# Designing a minibinder for a DUF4180 protein

The target is a DUF4180 domain-containing protein from Bittarella massiliensis.

Target sequence: MKWTIQAVGDGSIAVLEGVQEAICDLPSALDVIAATAFEMGCHKLAIEKEALAESFFDLRTGLAGEVLEKFVQYRVQVAIWGDHSGYASKALKDFIRESNRGRAVFFADSREEALCKLGQPASAR

Starting binder: SFSNFDKAILSDPEYAKVFLPFLYDVLTNLPGKHVESIRRWVKILKRALPDDPEIQRLAKKVEAKAEEVIALLAASSGDEGGRRRRR

Computed backbone of the complex, before any changes:
């Protein structure tokens, strides 16, 4: 498990990579949120797609809704980077598209894009 | 010590009302992992916002939960600091 901090403008972004399934249920999601807030001192998280359990990407499990609701509720912006091009589910594709129109949750194609999206000022759309 | 995240919380009572329930969720789902940080944060918030009754109520609820967690951990495993029953 690898945590780093990236300075972007006046803020900092916590980055989690090099781990598989660090978020696989609600307790593990709260642990990652708490580590972002307490250990990294950040309210923005860039996370590698592989750090989320495969069940996160199956909307029928309810895991994505439950986990992302906690990120939103506790005001930690999150960007998930990786290959998002191959999903078969229309519901998941629609969810990703709608999330990317907002400022709370981003699905990005690369680590650099994730950092770019999180680093944008709140007034940017 | 304190981060910029800490200062932002202390300057905004409405965010503190979100943050205190978060700390309760952490204590409920991850007993023991963050309990010392949570205790420190609750003490800070109680002193910084003494006249907000909702903050005081939420803070006391979080404190009670933290003490419950500490007691449960002490009862279940003994002191991790190497304390054993004396001979």
């Amino acid at each position: 498990m690898k945590w780093t901090i990236q300075a972007v403008g006046d803020g900092s972004i916590a980055v989690l990579e090099g781990v598989q399934e660090a978020i696989c249920d609600l307790p593990s999601a709260l642990d990652v949120i708490a580590a972002t807030a307490f250990e990294m001192g950040c309210h923005k998280l860039a996370i590698e797609k592989e750090a989320l359990a495969e069940s996160f990407f199956d909307l029928r499990t309810g895991l994505a809704g439950e986990v992302l609701e906690k990120f939103v509720q506790y005001r930690v912006q999150v960007a998930i980077w990786g290959d998002h091009s191959g999903y078969a589910s229309k519901a998941l594709k629609d969810f990703i598209r709608e999330s990317n129109r907002g400022r709370a949750v981003f699905f990005a194609d690369s680590r650099e894009e994730a950092l770019c999206k999180l680093g944008q000022p709140a007034s940017a759309r | 010590s304190f981060s910029n995240f800490d200062k932002a919380i202390l300057s905004d009572p409405e965010y503190a009302k979100v943050f205190l329930p978060f700390l309760y969720d952490v204590l409920t789902n991850l007993p023991g992992k963050h309990v010392e940080s949570i205790r420190r944060w609750v003490k800070i918030l109680k002193r910084a916002l003494p006249d907000d009754p909702e903050i005081q109520r939420l803070a006391k609820k979080v404190e009670a939960k933290a003490e419950e967690v500490i007691a449960l951990l002490a009862a279940s495993s003994g002191d991790e600091g190497g304390r054993r029953r004396r001979r």

Every structure and binding outcome here is computed, and none is measured.

## The first two binder helices

Round 1. What does F5Y do in the binder's first helix?

Prediction: The design ranks about level with the starting sequence, which remains the template, the best design so far. Binder Phe5 rests against target Ala37, Gly41 and His43, where a helix runs into a loop. Tyr5 keeps these contacts, reaches Cys42 and makes a backbone hydrogen bond to Gly41, with no net benefit.

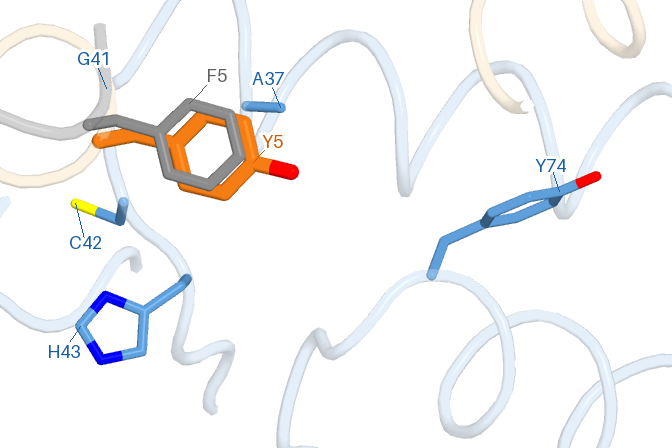
F5Y beside target Ala37, Gly41, Cys42 and His43, with the old side chain gray, the new one orange and target residues blue. Each close-up shows one of several predicted models, with close polar atoms joined by dashes; the text counts only contacts that most of the models share.

Round 2. How does D25H fare in the second helix?

Prediction: It ranks lower and is dropped. Binder Asp25 forms a salt bridge with target Lys70, and both touches and hydrogen-bonds to Tyr74. The variant has no reliably modelled binding position, perhaps because a mostly neutral histidine cannot replace the charge pair.

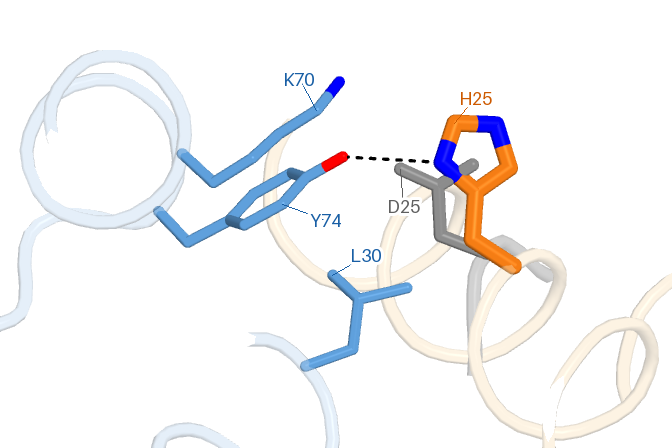
D25H near target Leu30, Lys70 and Tyr74.

Round 3. What follows from F22Y, one helical turn earlier?

Prediction: Binding is predicted to be weaker, so the template stays. Binder Phe22 sits among target Ile33, Ala34, Phe38 and Tyr74. The tyrosine variant cannot be placed with confidence, which suggests that this hydrophobic patch lacks room or a partner for a hydroxyl.

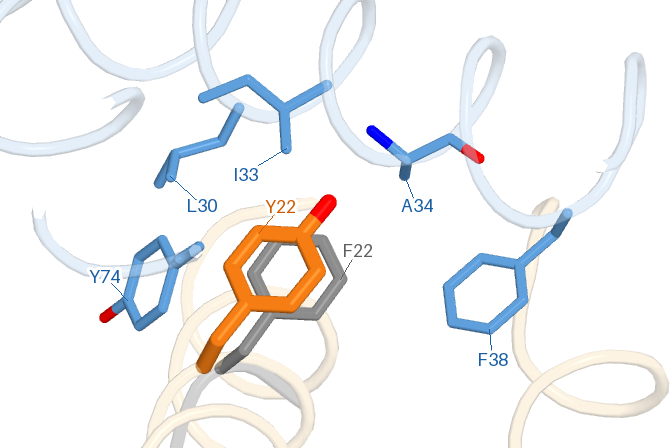
F22Y among target Ile33, Ala34, Phe38 and Tyr74.

## Around the target's Asp31 helix

Round 4. What happens with V18A/H34Y/S37H, spanning the second and third helices?

Prediction: This design ranks higher and becomes the template. Binder Val18 lay against target Tyr74 and Arg75, whereas Ala18 only grazes Gln73 and Tyr74. Tyr34 preserves the histidine's hydrogen bond to target Asp31 and its contact with Ala34, and adds a bond to the Asp31 backbone. It gives up target Phe38, but binder His37 now meets that ring, where serine had no lasting contact. The added bond and aromatic packing are plausible reasons, though no single mutation can be credited.

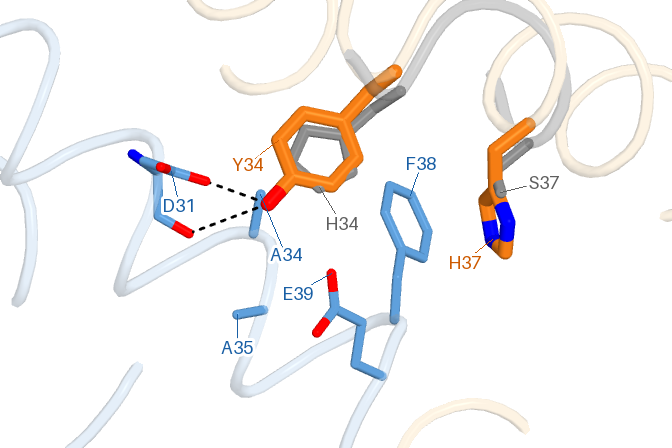
H34Y and S37H beside target Asp31, Ala34 and Phe38.

Round 5. What is the effect of L30E, in the loop between those helices?

Prediction: The design ranks far lower and is discarded. Binder Leu30 nestles against target Pro27, Leu30 and Asp31. Glutamate would put a negative charge beside nonpolar groups and another acid, a likely reason that no dependable complex emerges.

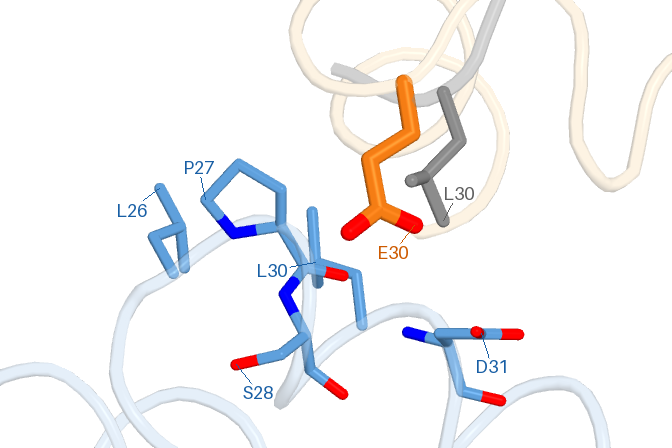
L30E, with the variant laid onto the earlier design's pose, near target Pro27, Leu30 and Asp31.

## Along the second helix and its neighbors

Round 6. How does D25N compare with the template?

Prediction: It is predicted to bind far more weakly and is not kept. Binder Asp25 still pairs with target Lys70 and hydrogen-bonds to Tyr74 in the template, while the variant's placement is uncertain. Asparagine has nearly the same shape and can hydrogen-bond, so this result and D25H both point to the negative charge.

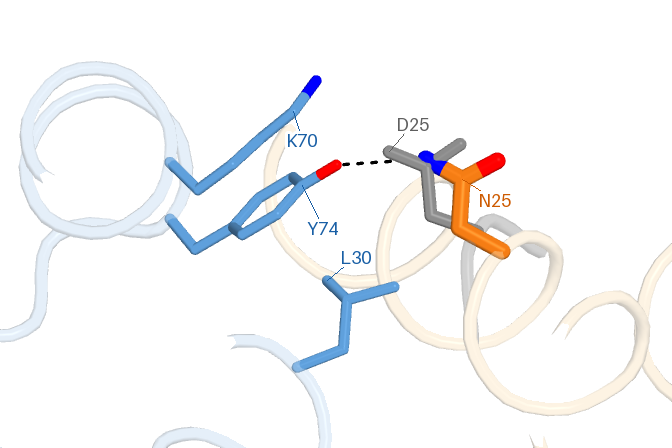
D25N near target Lys70 and Tyr74.

Round 7. Where does F5Y/Y15L/F22L rank?

Prediction: It ranks lower, leaving the template unchanged. Binder Tyr5 keeps the packing of Phe5 but lacks its backbone hydrogen bond to target Gly41, which this template has. Leu15 still touches target Arg75, but loses the tyrosine's bond to that residue's backbone and its contact with His43. Leu22 retains target Ile33 and Tyr74 while letting go of Leu30 and Ala34. Smaller side chains seem to cover less surface, although the three effects cannot be separated.

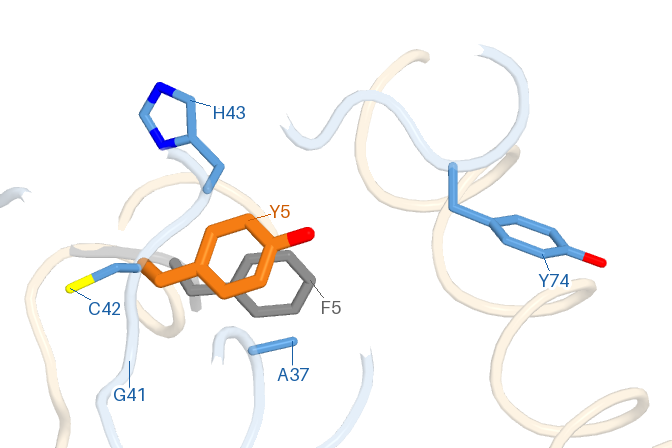
F5Y beside target Ala37, Gly41, Cys42 and His43.

Round 8. What does N4G/F5G/W41F do in the first and third helices?

Prediction: Weaker binding is expected, and the mutations are dropped. Binder Gly4 loses the asparagine's hydrogen bond to target Ser12, and Gly5 merely brushes Gly41 where phenylalanine lay across the loop. Binder Phe41 does not keep the tryptophan's contact with target Phe38. Any of these losses could matter, as could the tendency of glycines to loosen a helix.

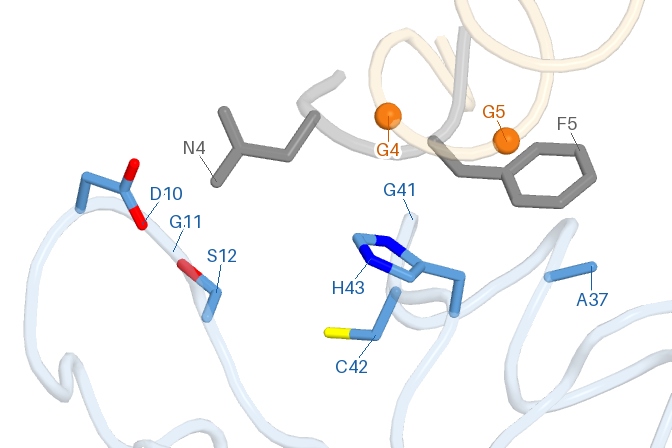
N4G and F5G near target Ser12, Ala37, Gly41 and His43.

Round 9. How does the design respond to F22R?

Prediction: It ranks far lower, so binder Phe22 stays. That ring covers target Leu30, Ile33, Ala34 and Tyr74, and with arginine no trustworthy binding arrangement is found. Burying a charge is probably costly here, consistent with the earlier result for polar tyrosine.

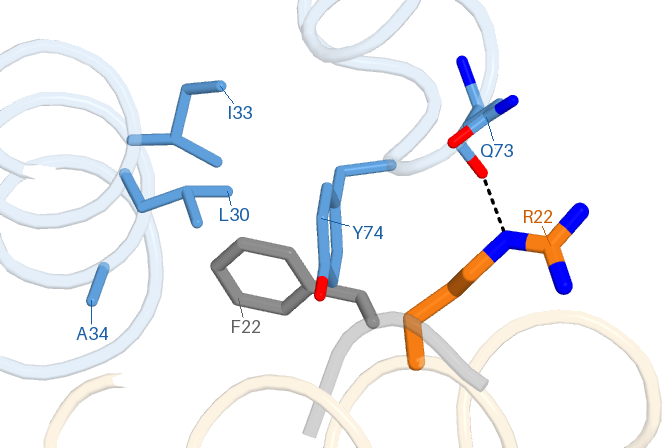
F22R among target Leu30, Ile33, Ala34 and Tyr74.

## The borders of the hydrophobic patch

Round 10. What comes of D12K/N29L/Y34H?

Prediction: Predicted binding is far weaker, and the template stands. In it, binder Asp12 lightly touches target Arg75 from a loop, Asn29 meets Pro27 and Leu30, and Tyr34 hydrogen-bonds to Asp31. The variant yields no credible complex to inspect. Lys12 might repel Arg75, and histidine lacks tyrosine's reach, although the starting design accommodates His34.

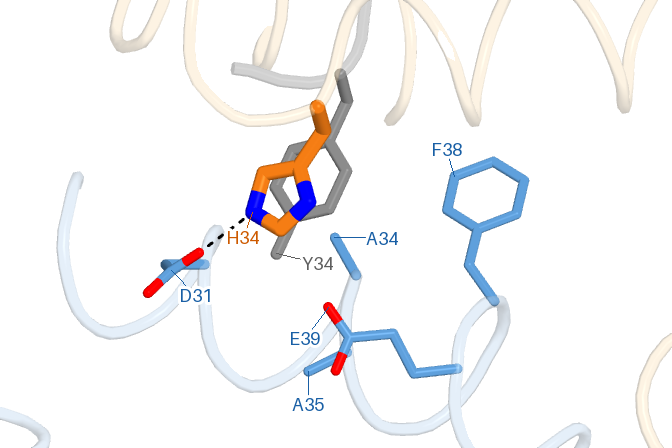
Y34H near target Asp31, Ala34 and Phe38.

Round 11. What does N29L do alone?

Prediction: The ranking is essentially unchanged, and the mutation is not adopted. At the end of the second helix, binder Leu29 keeps target Leu30 and trades Pro27 for Leu26. This position apparently accepts polar or nonpolar side chains. The previous round's drop therefore probably involves D12K, Y34H or the combination.

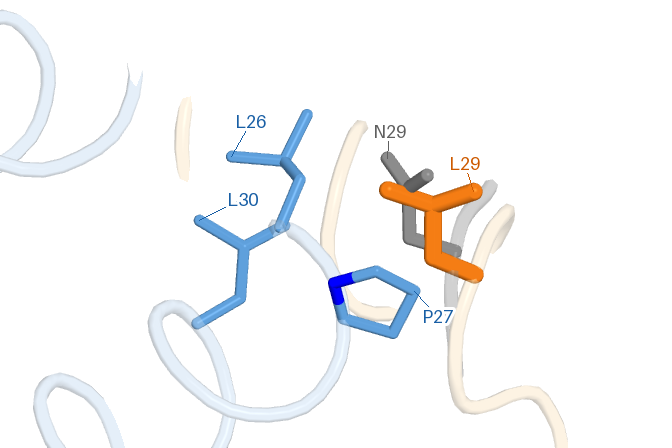
N29L beside target Leu26, Pro27 and Leu30.

Round 12. How does F5Y/L23Y/I38L fare, with a mutation in each of three helices?

Prediction: It ranks far lower and is set aside. In the template, binder Phe5 lies on the target's Gly41 loop, Leu23 presses on Phe38, and Ile38 skims that same ring. The variant's position on the target is unresolved. A bulkier, more polar Tyr23 could crowd Phe38, but this round does not isolate it.

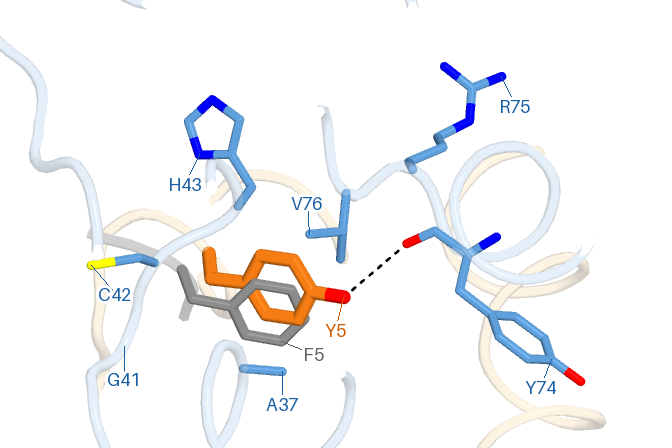
F5Y near target Ala37, Gly41, His43 and Arg75.

## The target's Gly41 loop

Round 13. What does F5Y do alone on the present template?

Prediction: The design ranks lower and is not kept. Binder Tyr5 touches target Ala37, Gly41, Cys42 and His43, as Phe5 does, but lacks the backbone bond to Gly41. Elsewhere, binder Phe22 and Tyr34 gain target Phe38, and Asp25 packs against Tyr74. Meanwhile Phe22 leaves target Leu30, and Tyr34 loses its bond to the Asp31 backbone. These mixed shifts give no clear cause. Since the same mutation is neutral in round 1, its effect may depend on the surrounding sequence.

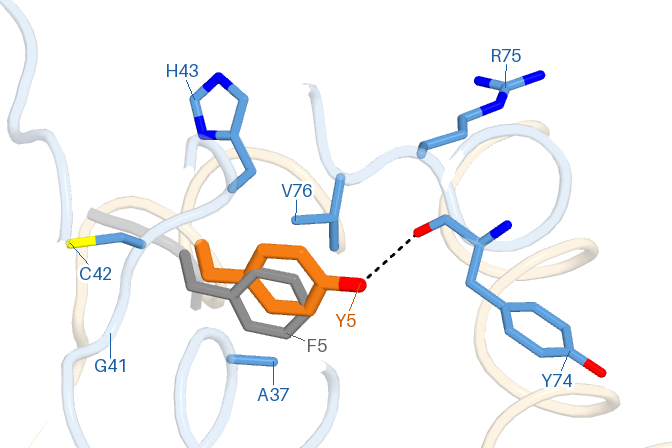
F5Y against target Ala37, Gly41, Cys42 and His43.

Round 14. What about F5D?

Prediction: It is predicted to bind more weakly, so the template is retained. Binder Asp5 leaves the phenylalanine's site and only flanks target Asp10, Gly11 and Ser12. Binder Ile9 picks up target His43 and Tyr34 gains Phe38, apparently without compensating. A short, charged side chain seems a poor substitute for a broad ring.

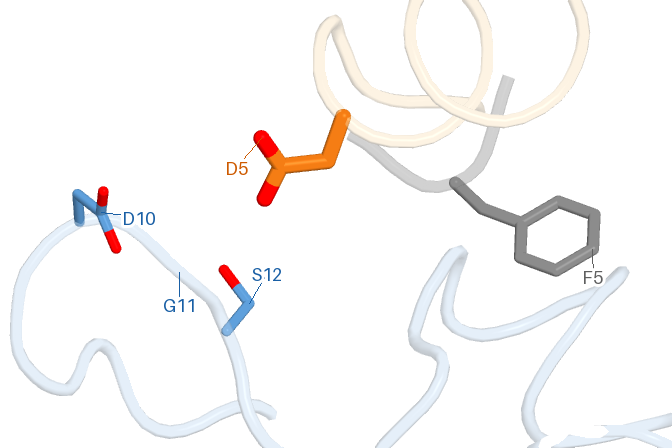
F5D, with the old binder laid onto the new pose, near target Asp10, Gly11 and Ser12.

Round 15. And F5V?

Prediction: Valine ranks lower than phenylalanine, which stays. Binder Val5 reaches only target Ala37, losing the loop contacts. Binder Tyr34 also loses its bond to the target's Asp31 backbone, and His37 parts from Phe38. Hydrophobicity alone seems insufficient without the size to span the site.

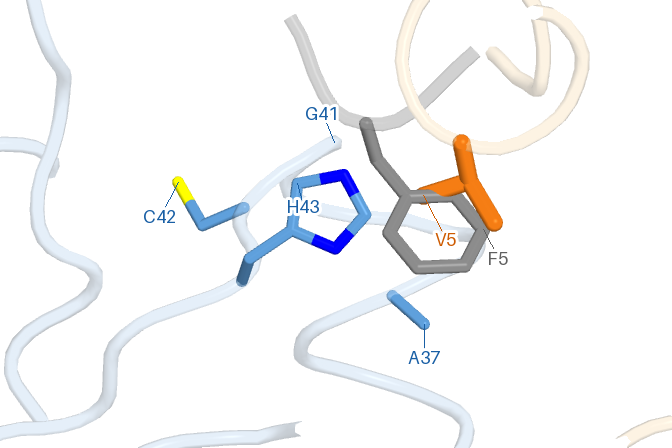
F5V near target Ala37, Gly41, Cys42 and His43.

## Near the target's Tyr74

Round 16. What is the effect of P21D, within the second helix?

Prediction: The design ranks far higher and becomes the template. Binder Asp21, like the proline before it, scarcely contacts target Tyr74. Binder Phe22 exchanges target Leu30 for Phe38, Tyr34 gains Phe38, and Asp25 settles against Tyr74. Those shifts also occur in the lower-ranked round 13, so contacts do not explain the gain. Proline lacks a backbone NH, and replacing it may steady the helix carrying Phe22 and Asp25. The added negative charge could also contribute.

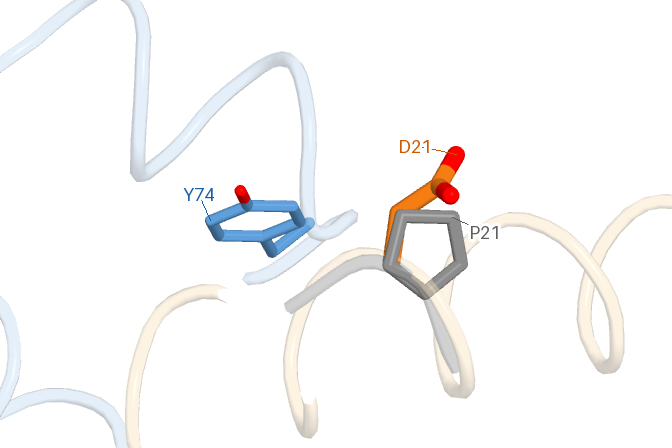
P21D beside target Tyr74.

Round 17. How does N4P/K7R/F22L compare?

Prediction: Modelled binding is weaker, and the mutations are dropped. Binder positions 4 and 7 have no persistent target contact before or after. Leu22 keeps target Ile33, Phe38 and Tyr74 but loses Ala34, as in round 7, and binder Trp41 comes off Phe38. A less completely filled patch is a plausible cause, though Pro4 could also alter the first helix.

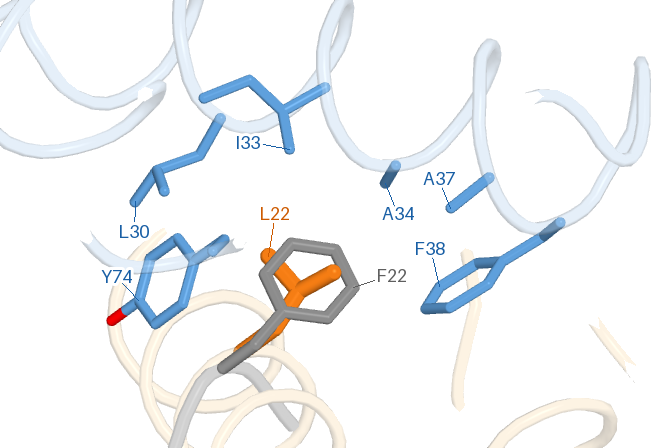
F22L among target Ile33, Ala34, Phe38 and Tyr74.

Round 18. What does F2Y/A18S/H37F do?

Prediction: It ranks far lower, and the template holds. Binder position 2 stays clear of the target with either ring. Ser18 hydrogen-bonds to the backbone of target Gln73, which alanine only grazed, and Phe37 meets target Phe38 as histidine did. Binder Tyr34 gains a bond to target Glu39 but loses the one to the Asp31 backbone, while Phe5 loses Cys42 and Trp41 loses Phe38. The new bonds may not offset these losses, but the size of the drop is not clearly explained.

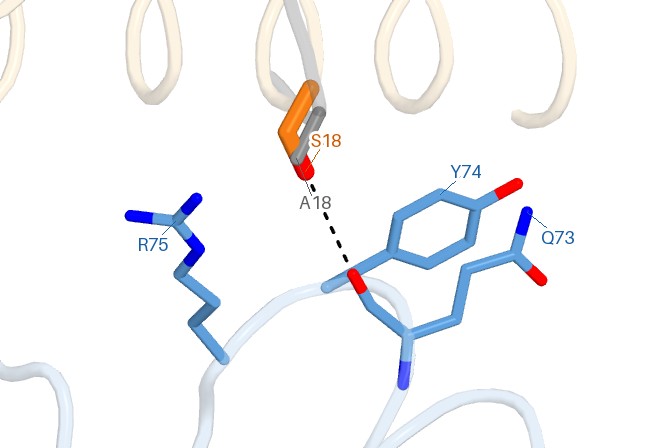
A18S near target Gln73, Tyr74 and Arg75.

## What this target wants

The best design comes from round 16 and carries V18A/P21D/H34Y/S37H. It ranks far higher than the start, and its interface is predicted with confidence.

Final binder: SFSNFDKAILSDPEYAKAFLDFLYDVLTNLPGKYVEHIRRWVKILKRALPDDPEIQRLAKKVEAKAEEVIALLAASSGDEGGRRRRR

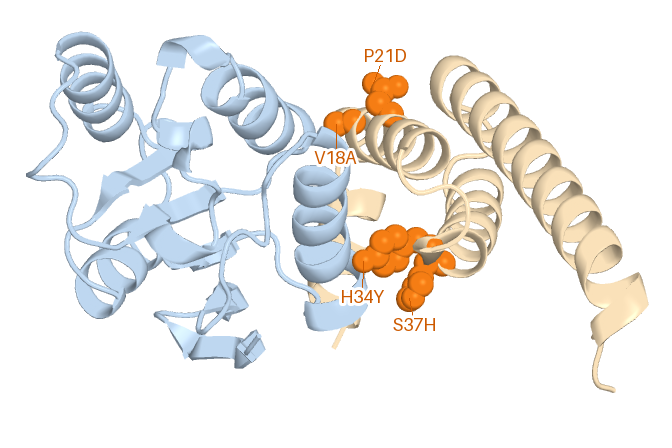
The whole final complex, with the target pale blue, the binder pale orange and side chains that differ from the start as orange spheres.

The predictions favor a hydrophobic center. Binder Phe22 covers target Ile33, Ala34, Phe38 and Tyr74, while binder Phe19, Leu23, Tyr34, His37 and Trp41 gather around Phe38. To either side, binder Phe5 spans the target's Gly41 loop, and nonpolar Leu30 meets target Pro27 and Leu30.

Around that center, they favor matched polar partners. Binder Asp25 supplies a negative charge for target Lys70 and a hydrogen bond for Tyr74. Binder Lys33 and Tyr34 engage target Asp31, and Asp12 pairs with Arg75, although these three are never changed alone. Aspartate is strongly preferred over proline at binder position 21, despite little direct contact, and position 29 accepts asparagine or leucine.

The predictions argue against polar or charged side chains at binder position 22, glutamate at 30, losing the charge at 25, and small side chains at 5. Tyrosine at 5 is neutral at best, and leucine at 22 appears only in lower-ranked combinations.